The target is a HicB-like antitoxin domain protein from the Patescibacteria group. The site was a helical face with exposed leucine and phenylalanine side chains and several glutamates, next to a short strand. The binder was a nanobody.

Target sequence: MNKKKILNYLIIIEPDERTGTDEPCFSVYCPILGLADSGDTIEEAMANMTELIKFHLESLSKEGEPIPIEKPEKGIIGTLQVPLPKLAKLIPA

Starting nanobody: QVQLQESGGGLVQAGGSLRLSCAASGSISPDNIMGWYRQAPGKQREFVAISGENHISYAGSVKGRFTISRDNAKNTVYLQMNSLEPEDTAVYYCNVKYEGDVYWGQGTQVTVSA

Backbone model:
């Protein structure tokens, strides 16, 4: 069996609205590749980003451009709990 | 085999508009992915936009300013570029995925002056 190399890319998905119509959607962003896409569902956004990444990597490879890859040891994702200060005013970010 | 010919580049002042065209030879169908890339001097070629089978995607830096469209009768993809900025200066390349391979055009220069 030939061993295929598989690349993993971090993506960020957020609820969003479509430009022009303000219809709800999900945006998806791949920071390392600088690519953005969207979909009506999370699943569609992921599928669209997958198609875009595949096309992008094929295009770079054909032109001989280097392909950026994730370095797993570069960071961690975590959460911290902190107390809410008295009289705090909160805004959505 | 597919040959691609870009046109429509030129010099434009910041805030202006240009429309690029890319005509493809051969039997391109609407489900062949076509796209636009750009390359500034000394930088990697970067993604701008694609017109895929049932979806269109843009690089974040051009979303809302650039619009990709296709005329399938003419085998031509367009890139309407509005609100141009000096950072958009680059050679713009068209590409297509056809029969499992990617083909590139020769590029057209876009220069945006301050």
């Amino acid at each position: 069996m030939n061993k295929k190399k598989i690349l993993n890319y971090l993506i960020i998905i957020e609820p969003d609205e479509r430009t022009g119509t303000d219809e709800p959607c999900f945006s998806v962003y791949c920071p390392i590749l600088g690519l953005a896409d969207s979909g009506d569902t999370i699943e569609e956004a992921m599928a669209n980003m997958t198609e875009l990444i595949k096309f992008h990597l094929e295009s770079l490879s054909k032109e001989g451009e280097p392909i950026p890859i994730e370095k797993p040891e570069k960071g961690i994702i975590g959460t911290l709990q902190v107390p809410l200060p008295k009289l705090a005013k909160l805004i959505p970010a | 085999q597919v040959q691609l010919q870009e046109s429509g580049g030129g010099l434009v002042q910041a805030g202006g508009s240009l429309r690029l065209s890319c005509a493809a030879s051969g039997s391109i169908s609407p489900d062949n992915i076509m796209g636009w890339y750009r390359q500034a001097p000394g930088k990697q070629r970067e993604f701008v936009a694609i017109s895929g089978e049932n979806h269109i995607s843009y690089a974040g830096s051009v979303k809302g300013r650039f619009t990709i469209s296709r005329d399938n009768a003419k085998n031509t993809v367009y890139l309407q570029m509005n609100s141009l900025e000096p950072e958009d200066t680059a050679v713009y390349y068209c590409n297509v995925k056809y029969e499992g391979d990617v083909y590139w055009g020769q590029g057209t220069q876009v220069t945006v002056s301050a």

Numbering runs sequentially along each chain, not by an antibody scheme. All structures and binding effects described here were computed, not measured.

At the start, the binder's Ile33, Phe47 and Ile50 covered the target's Leu35, Leu52 and Phe55, while CDR3 and nearby framework residues lay along the helix from Phe55 to Glu63. Every swap below is in the binder, and each mutant is compared with the parent sequence, the best design up to that point.

## Mutant 1: P30S

Pro30, in CDR1, had no lasting contact with the target. With serine there, the nanobody was expected to bind about as well as before, and the parent sequence stayed. Ser30 made no lasting contact either.

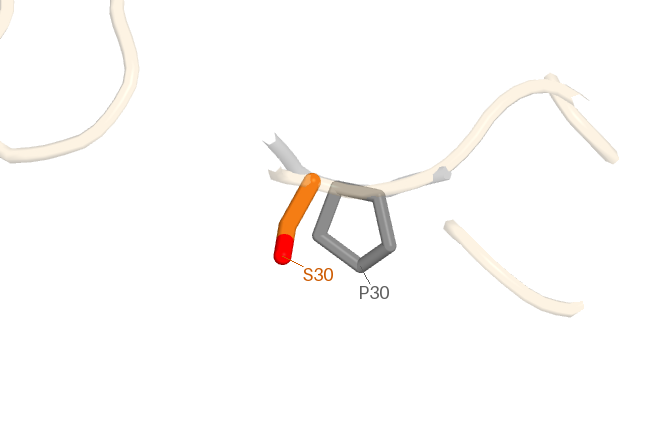
P30S with no target residue near enough to draw; close-ups show old side chains in gray, new ones in orange and target residues in blue. Throughout, dashed lines are the polar contacts of just the one model drawn; the discussion ignores those that don't recur across predictions.

## Mutant 2: I33A and S57L

Ile33 in CDR1 rested against the target's Glu51 and Phe55, while Ser57 in CDR2 only grazed Ala36, Asp37 and Leu52. This mutant was expected to be a much weaker binder, and no reliable complex emerged. Alanine may have uncovered Phe55, or leucine may have crowded the target's strand.

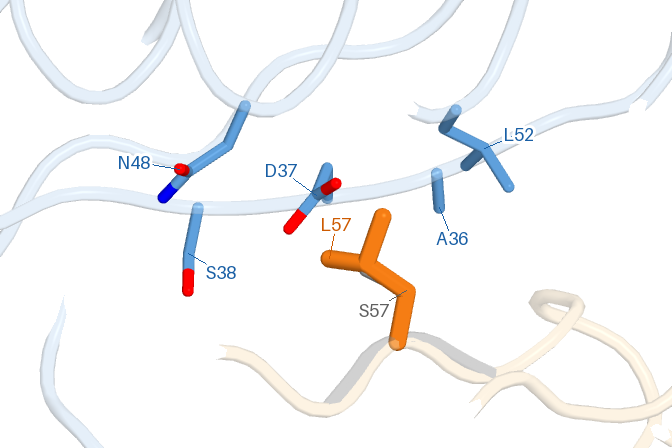
S57L overlaid on the earlier pose, near the target's Ala36, Asp37 and Leu52.

## Mutant 3: V102I

Val102, in CDR3, sat against the target's Glu58, Ser59 and Lys62. The swap was expected to give a stronger binder, and this mutant became the parent sequence. Ile102 kept those contacts and also reached Phe55, while the binder's Gln44 met the target's Glu65. The extra carbon probably filled space beside the aromatic ring, burying more nonpolar surface.

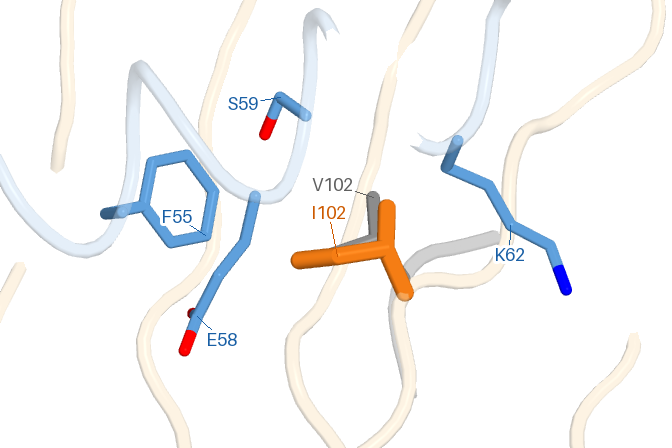
V102I with the target's Phe55, Glu58, Ser59 and Lys62.

## Mutant 4: H55R

The binder's His55, in CDR2, hydrogen-bonded to the target's Asp37 and Glu51 and leaned on Asn48. A weaker binder was expected with arginine, so the parent sequence stood. Arg55 formed salt bridges with both acids and a hydrogen bond to the Asn48 backbone, but the binder's Lys97 lost its packing against Glu58. These contacts do not clearly explain the decline.

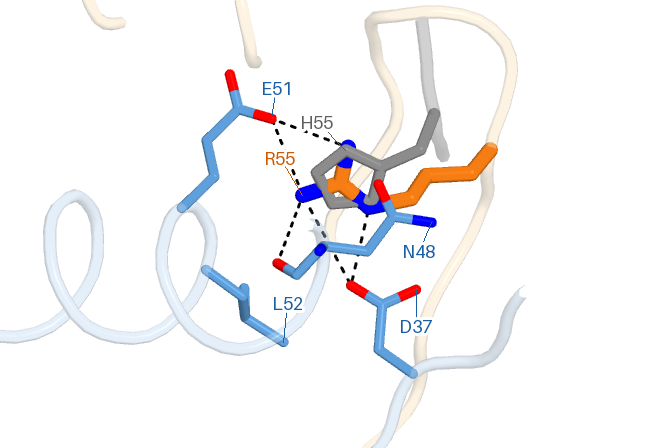
H55R with the target's Asp37, Asn48 and Glu51.

## Mutant 5: H55R and S57A

This mutant replaced His55, the partner of the target's Asp37 and Glu51, along with Ser57, which in the parent sequence hydrogen-bonded to the Ala36 backbone. It was expected to be a weaker binder and was dropped. Arg55 paired with Asp37 but not Glu51, Ala57 lacked the hydroxyl for the backbone bond, and the binder's Ile33 came off Glu51. Those losses may have contributed.

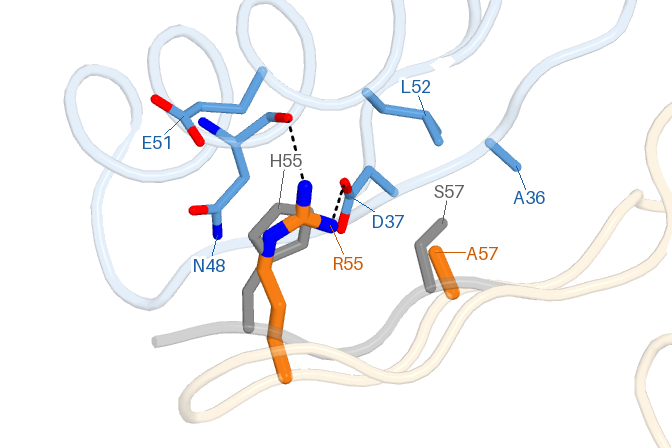
H55R and S57A near the target's Ala36, Asp37, Asn48 and Glu51.

## Mutant 6: D101V

Asp101, in CDR3, formed a salt bridge with the target's Lys62. Valine was expected to make the nanobody a far weaker binder and was not kept. It hardly reached Lys62, and the binder's His55 also lost hold of Glu51. As a lone swap, it suggested that the charge pair mattered, since a nonpolar side chain cannot balance lysine's charge.

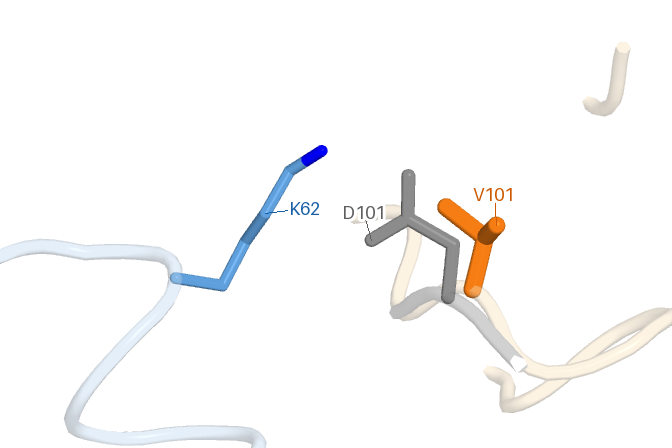
D101V beside the target's Lys62.

## Mutant 7: I50G, H55N and K97N

Ile50 in CDR2 covered the target's Leu52 and Phe55, His55 bonded to Asp37 and Glu51, and Lys97 in CDR3 lay on Phe55 while pairing with Glu58. Together the swaps were expected to yield a much weaker binder. Gly50 had no lasting contact, Asn55 bonded to Asp37 but not Glu51, and Asn97 offered Glu58 a neutral hydrogen bond in place of a salt bridge. Any of these losses could have hurt.

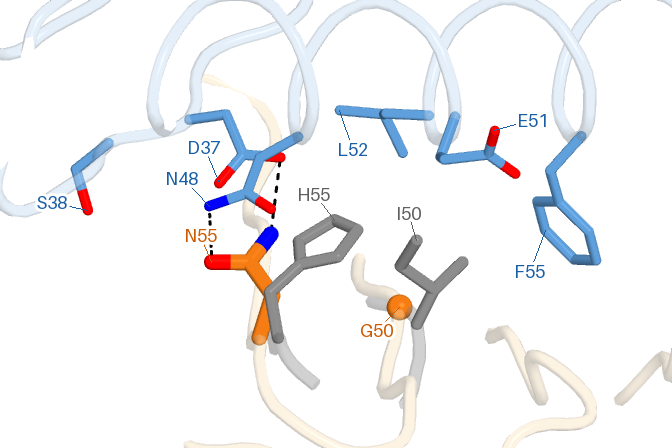
H55N and I50G near the target's Asp37, Glu51, Leu52 and Phe55.

## Mutant 8: I33Y, Y58H and V96L

Ile33 contacted the target's Glu51 and Phe55, whereas Tyr58 in CDR2 only brushed Ala36 and Val96 in CDR3 only brushed Phe55. The mutant was expected to be a weaker binder and was set aside. Tyr33 kept Phe55, but both it and the binder's His55 lost Glu51. His58 remained marginal and Leu96 had no lasting contact. The bulky tyrosine may have disturbed the Glu51 region, though it was not tested alone.

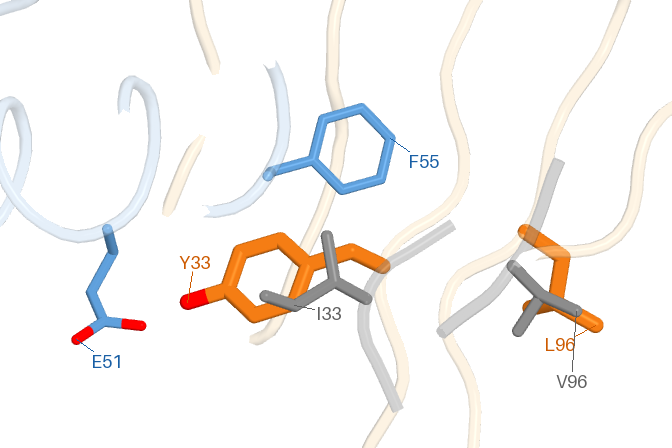
I33Y and V96L with the target's Glu51 and Phe55.

## Mutant 9: N32S, E53K and I102V

Asn32 in CDR1 had no persistent contact, Glu53 in CDR2 skimmed the target's Glu51, and Ile102 sat against Phe55, Glu58, Ser59 and Lys62. A far weaker binder was expected, with no trustworthy pose. Returning to valine undid an earlier gain, but the starting nanobody had docked with valine, so the other swaps probably contributed, even though lysine near an acid looks attractive on paper.

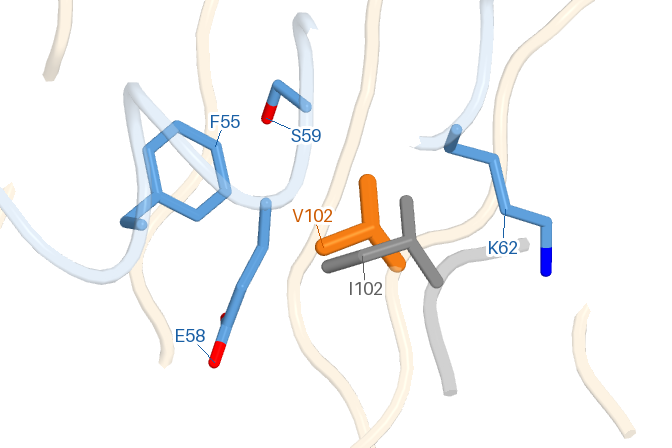
I102V with the target's Phe55, Glu58, Ser59 and Lys62.

## Mutant 10: G35R and E53Y

The binder's Gly35, in CDR1, lay at the edge of contact with the target's Phe55, and Glu53 skimmed Glu51. This pair was expected to make a much weaker binder, and it could not be placed with confidence. Glycine may have left room for the target's ring that a long, charged arginine would occupy, but the tyrosine could also have been responsible.

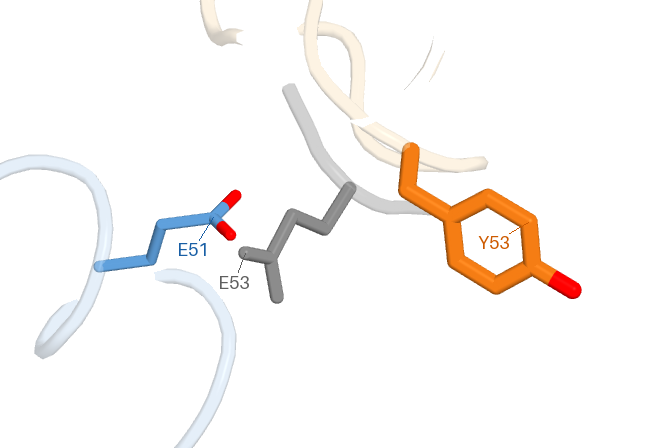
E53Y laid onto the earlier pose, beside the target's Glu51.

## Mutant 11: G52A, H55R and Y58I

All of these swaps fell in CDR2, where Gly52 grazed the target's Glu51, His55 bonded to Asp37 and Glu51, and Tyr58 grazed Ala36. The combination was expected to be a stronger binder and became the parent sequence. Arg55 bridged both acids and bonded to the Asn48 backbone, while Ala52 and Ile58 stayed peripheral. Arginine alone had made similar contacts and fared worse, so one or both companion swaps mattered, perhaps by shaping the loop.

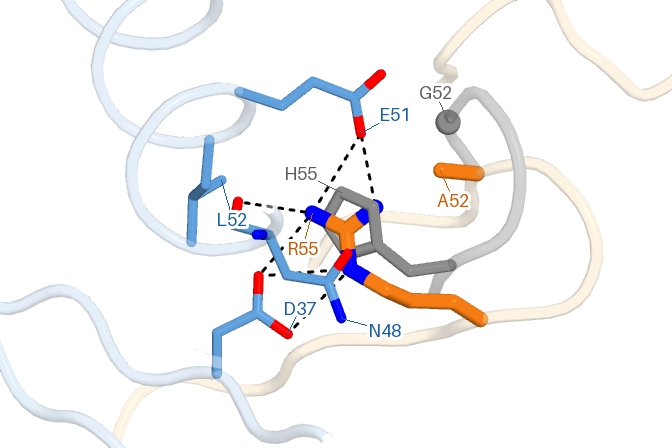
H55R and G52A with the target's Asp37, Asn48 and Glu51.

## Mutant 12: G35E and I102L

Gly35 was just within reach of the target's Phe55, and Ile102 nestled among Phe55, Glu58, Ser59 and Lys62. The mutant was expected to be a far weaker binder and gave no dependable complex. A charged side chain at binder position 35 may again have intruded on a nonpolar patch, although leucine's different branching could also have fitted poorly.

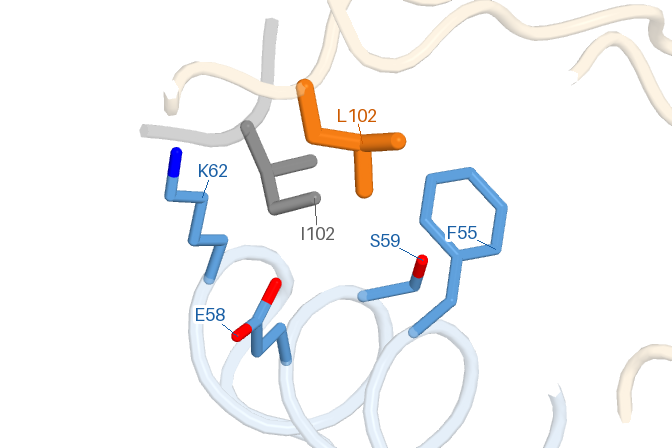
I102L with the target's Phe55, Glu58, Ser59 and Lys62.

## Mutant 13: K97M

Lys97 lay across the target's Phe55 and formed a salt bridge with Glu58. With methionine, a weaker binder was expected, and lysine was retained. Met97 packed against both residues but had no charge to pair with Glu58. Lysine probably suited this spot because its carbon chain covered the ring while its tip met the acid.

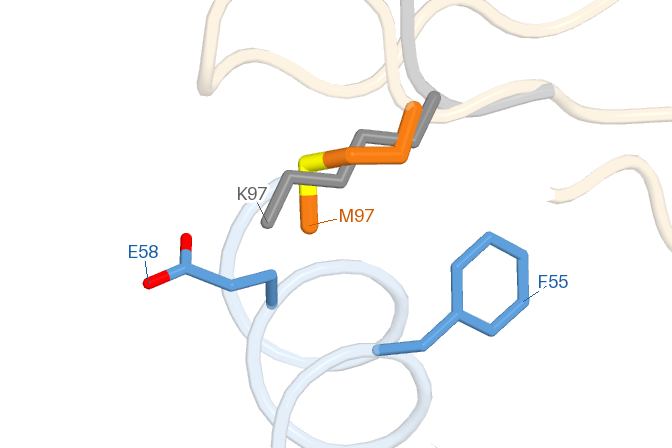
K97M with the target's Phe55 and Glu58.

## Mutant 14: I56N and S57A

In CDR2, Ile56 scarcely contacted the target's Asp37, while Ser57 rested on it and bonded to the Ala36 backbone. This mutant was expected to be a stronger binder and took over as the parent sequence. Asn56 stayed marginal, Ala57 kept the packing without the hydrogen bond, and the binder's framework Lys63 gained a salt bridge to the target's Asp16. A subtle repositioning may have helped, but neither swap can be credited alone.

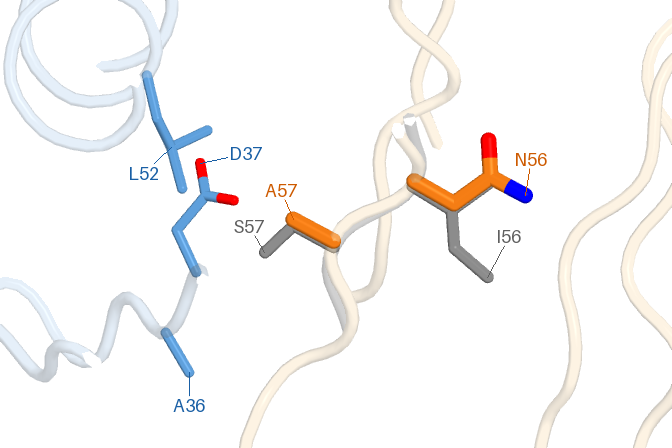
S57A and I56N near the target's Ala36, Asp37 and Leu52.

## Mutant 15: R55T, D101T and I102F

Arg55 paired with the target's Asp37 and Glu51, Asp101 paired with Lys62, and Ile102 lay against the helix from Phe55 to Lys62. The result was expected to be a much weaker binder, and no convincing pose was found. The threonines removed charges from both ends of the interface, and phenylalanine may have been too large, but their shares cannot be separated.

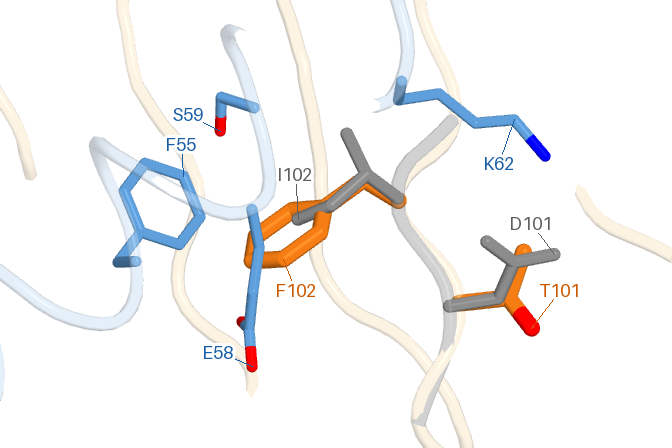
I102F and D101T superimposed on the earlier pose, with the target's Phe55, Glu58, Ser59 and Lys62.

## Mutant 16: I50F

Ile50 sat on the target's Leu52 and Phe55. Phenylalanine was expected to give a weaker binder, leaving the parent sequence in place. Phe50 touched the same residues, but the binder's Ala57 came off Asp37 and its Lys63 lost Asp16. The larger ring probably nudged that side of the nanobody away.

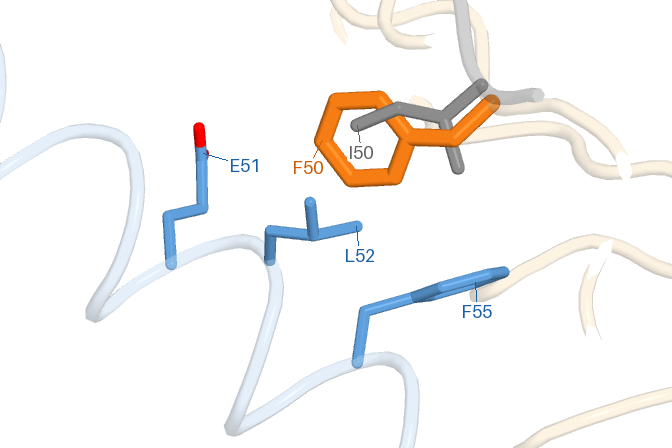
I50F with the target's Glu51, Leu52 and Phe55.

## Mutant 17: A57G

The methyl group of Ala57 rested on the target's Asp37. Without it, the nanobody was expected to be a far weaker binder, so alanine stayed. Gly57 only grazed Ala36 and Asp37. Lost packing and a more flexible backbone may both have contributed to so large a drop.

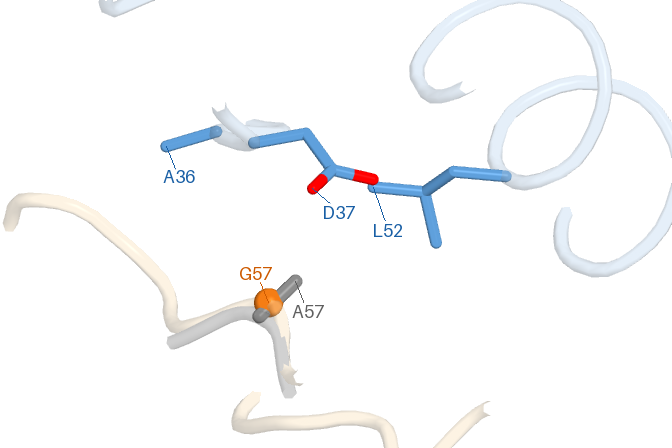
A57G near the target's Ala36, Asp37 and Leu52.

## Mutant 18: I58F

The binder's Ile58 made only glancing contact with the target's Ala36. This swap was expected to produce a weaker binder and was not adopted. Phe58 was equally peripheral, but the salt bridge from the binder's Lys63 to the target's Asp16 disappeared, suggesting an indirect effect.

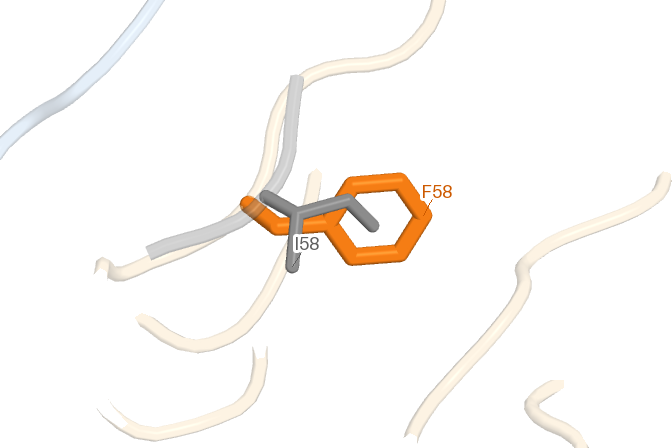
I58F, with no target residue close enough to be drawn.

## The final design and the target's preferences

The best design was mutant 14, carrying G52A, H55R, I56N, S57A, Y58I and V102I. It had a confidently modelled interface and was expected to be a much stronger binder than the starting nanobody.

Final nanobody: QVQLQESGGGLVQAGGSLRLSCAASGSISPDNIMGWYRQAPGKQREFVAISAENRNAIAGSVKGRFTISRDNAKNTVYLQMNSLEPEDTAVYYCNVKYEGDIYWGQGTQVTVSA

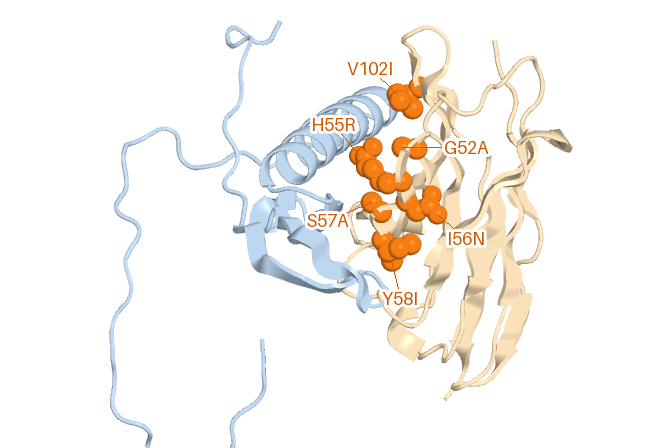
The final complex, with the target in pale blue, the binder in pale orange and side chains that differ from the start as orange spheres.

The predictions favored close-fitting nonpolar cover for the target's Leu35, Leu52 and Phe55, supplied by the binder's Ile33, Phe47, Ile50 and Ile102. Isoleucine beat valine at position 102 and phenylalanine at 50. The framework's Tyr37, Arg45 and Trp104 also held the target's helix, but were never varied.

Around that core, the predictions favored complementary charges: the binder's Lys97 for the target's Glu58, and its Asp101 for Lys62. Arg55 suited the target's Asp37 and Glu51, but came out ahead only alongside Ala52 and Ile58. Against the target's strand, binder position 57 did best with a small side chain, alanine, accompanied by Asn56.

The predictions argued against removing the charge at binder position 97 or 101, aromatic rings at 50 or 58, and glycine at 57. Charged residues at 35 and replacements for Ile33 or Glu53 also looked risky, though these were only tried alongside other swaps.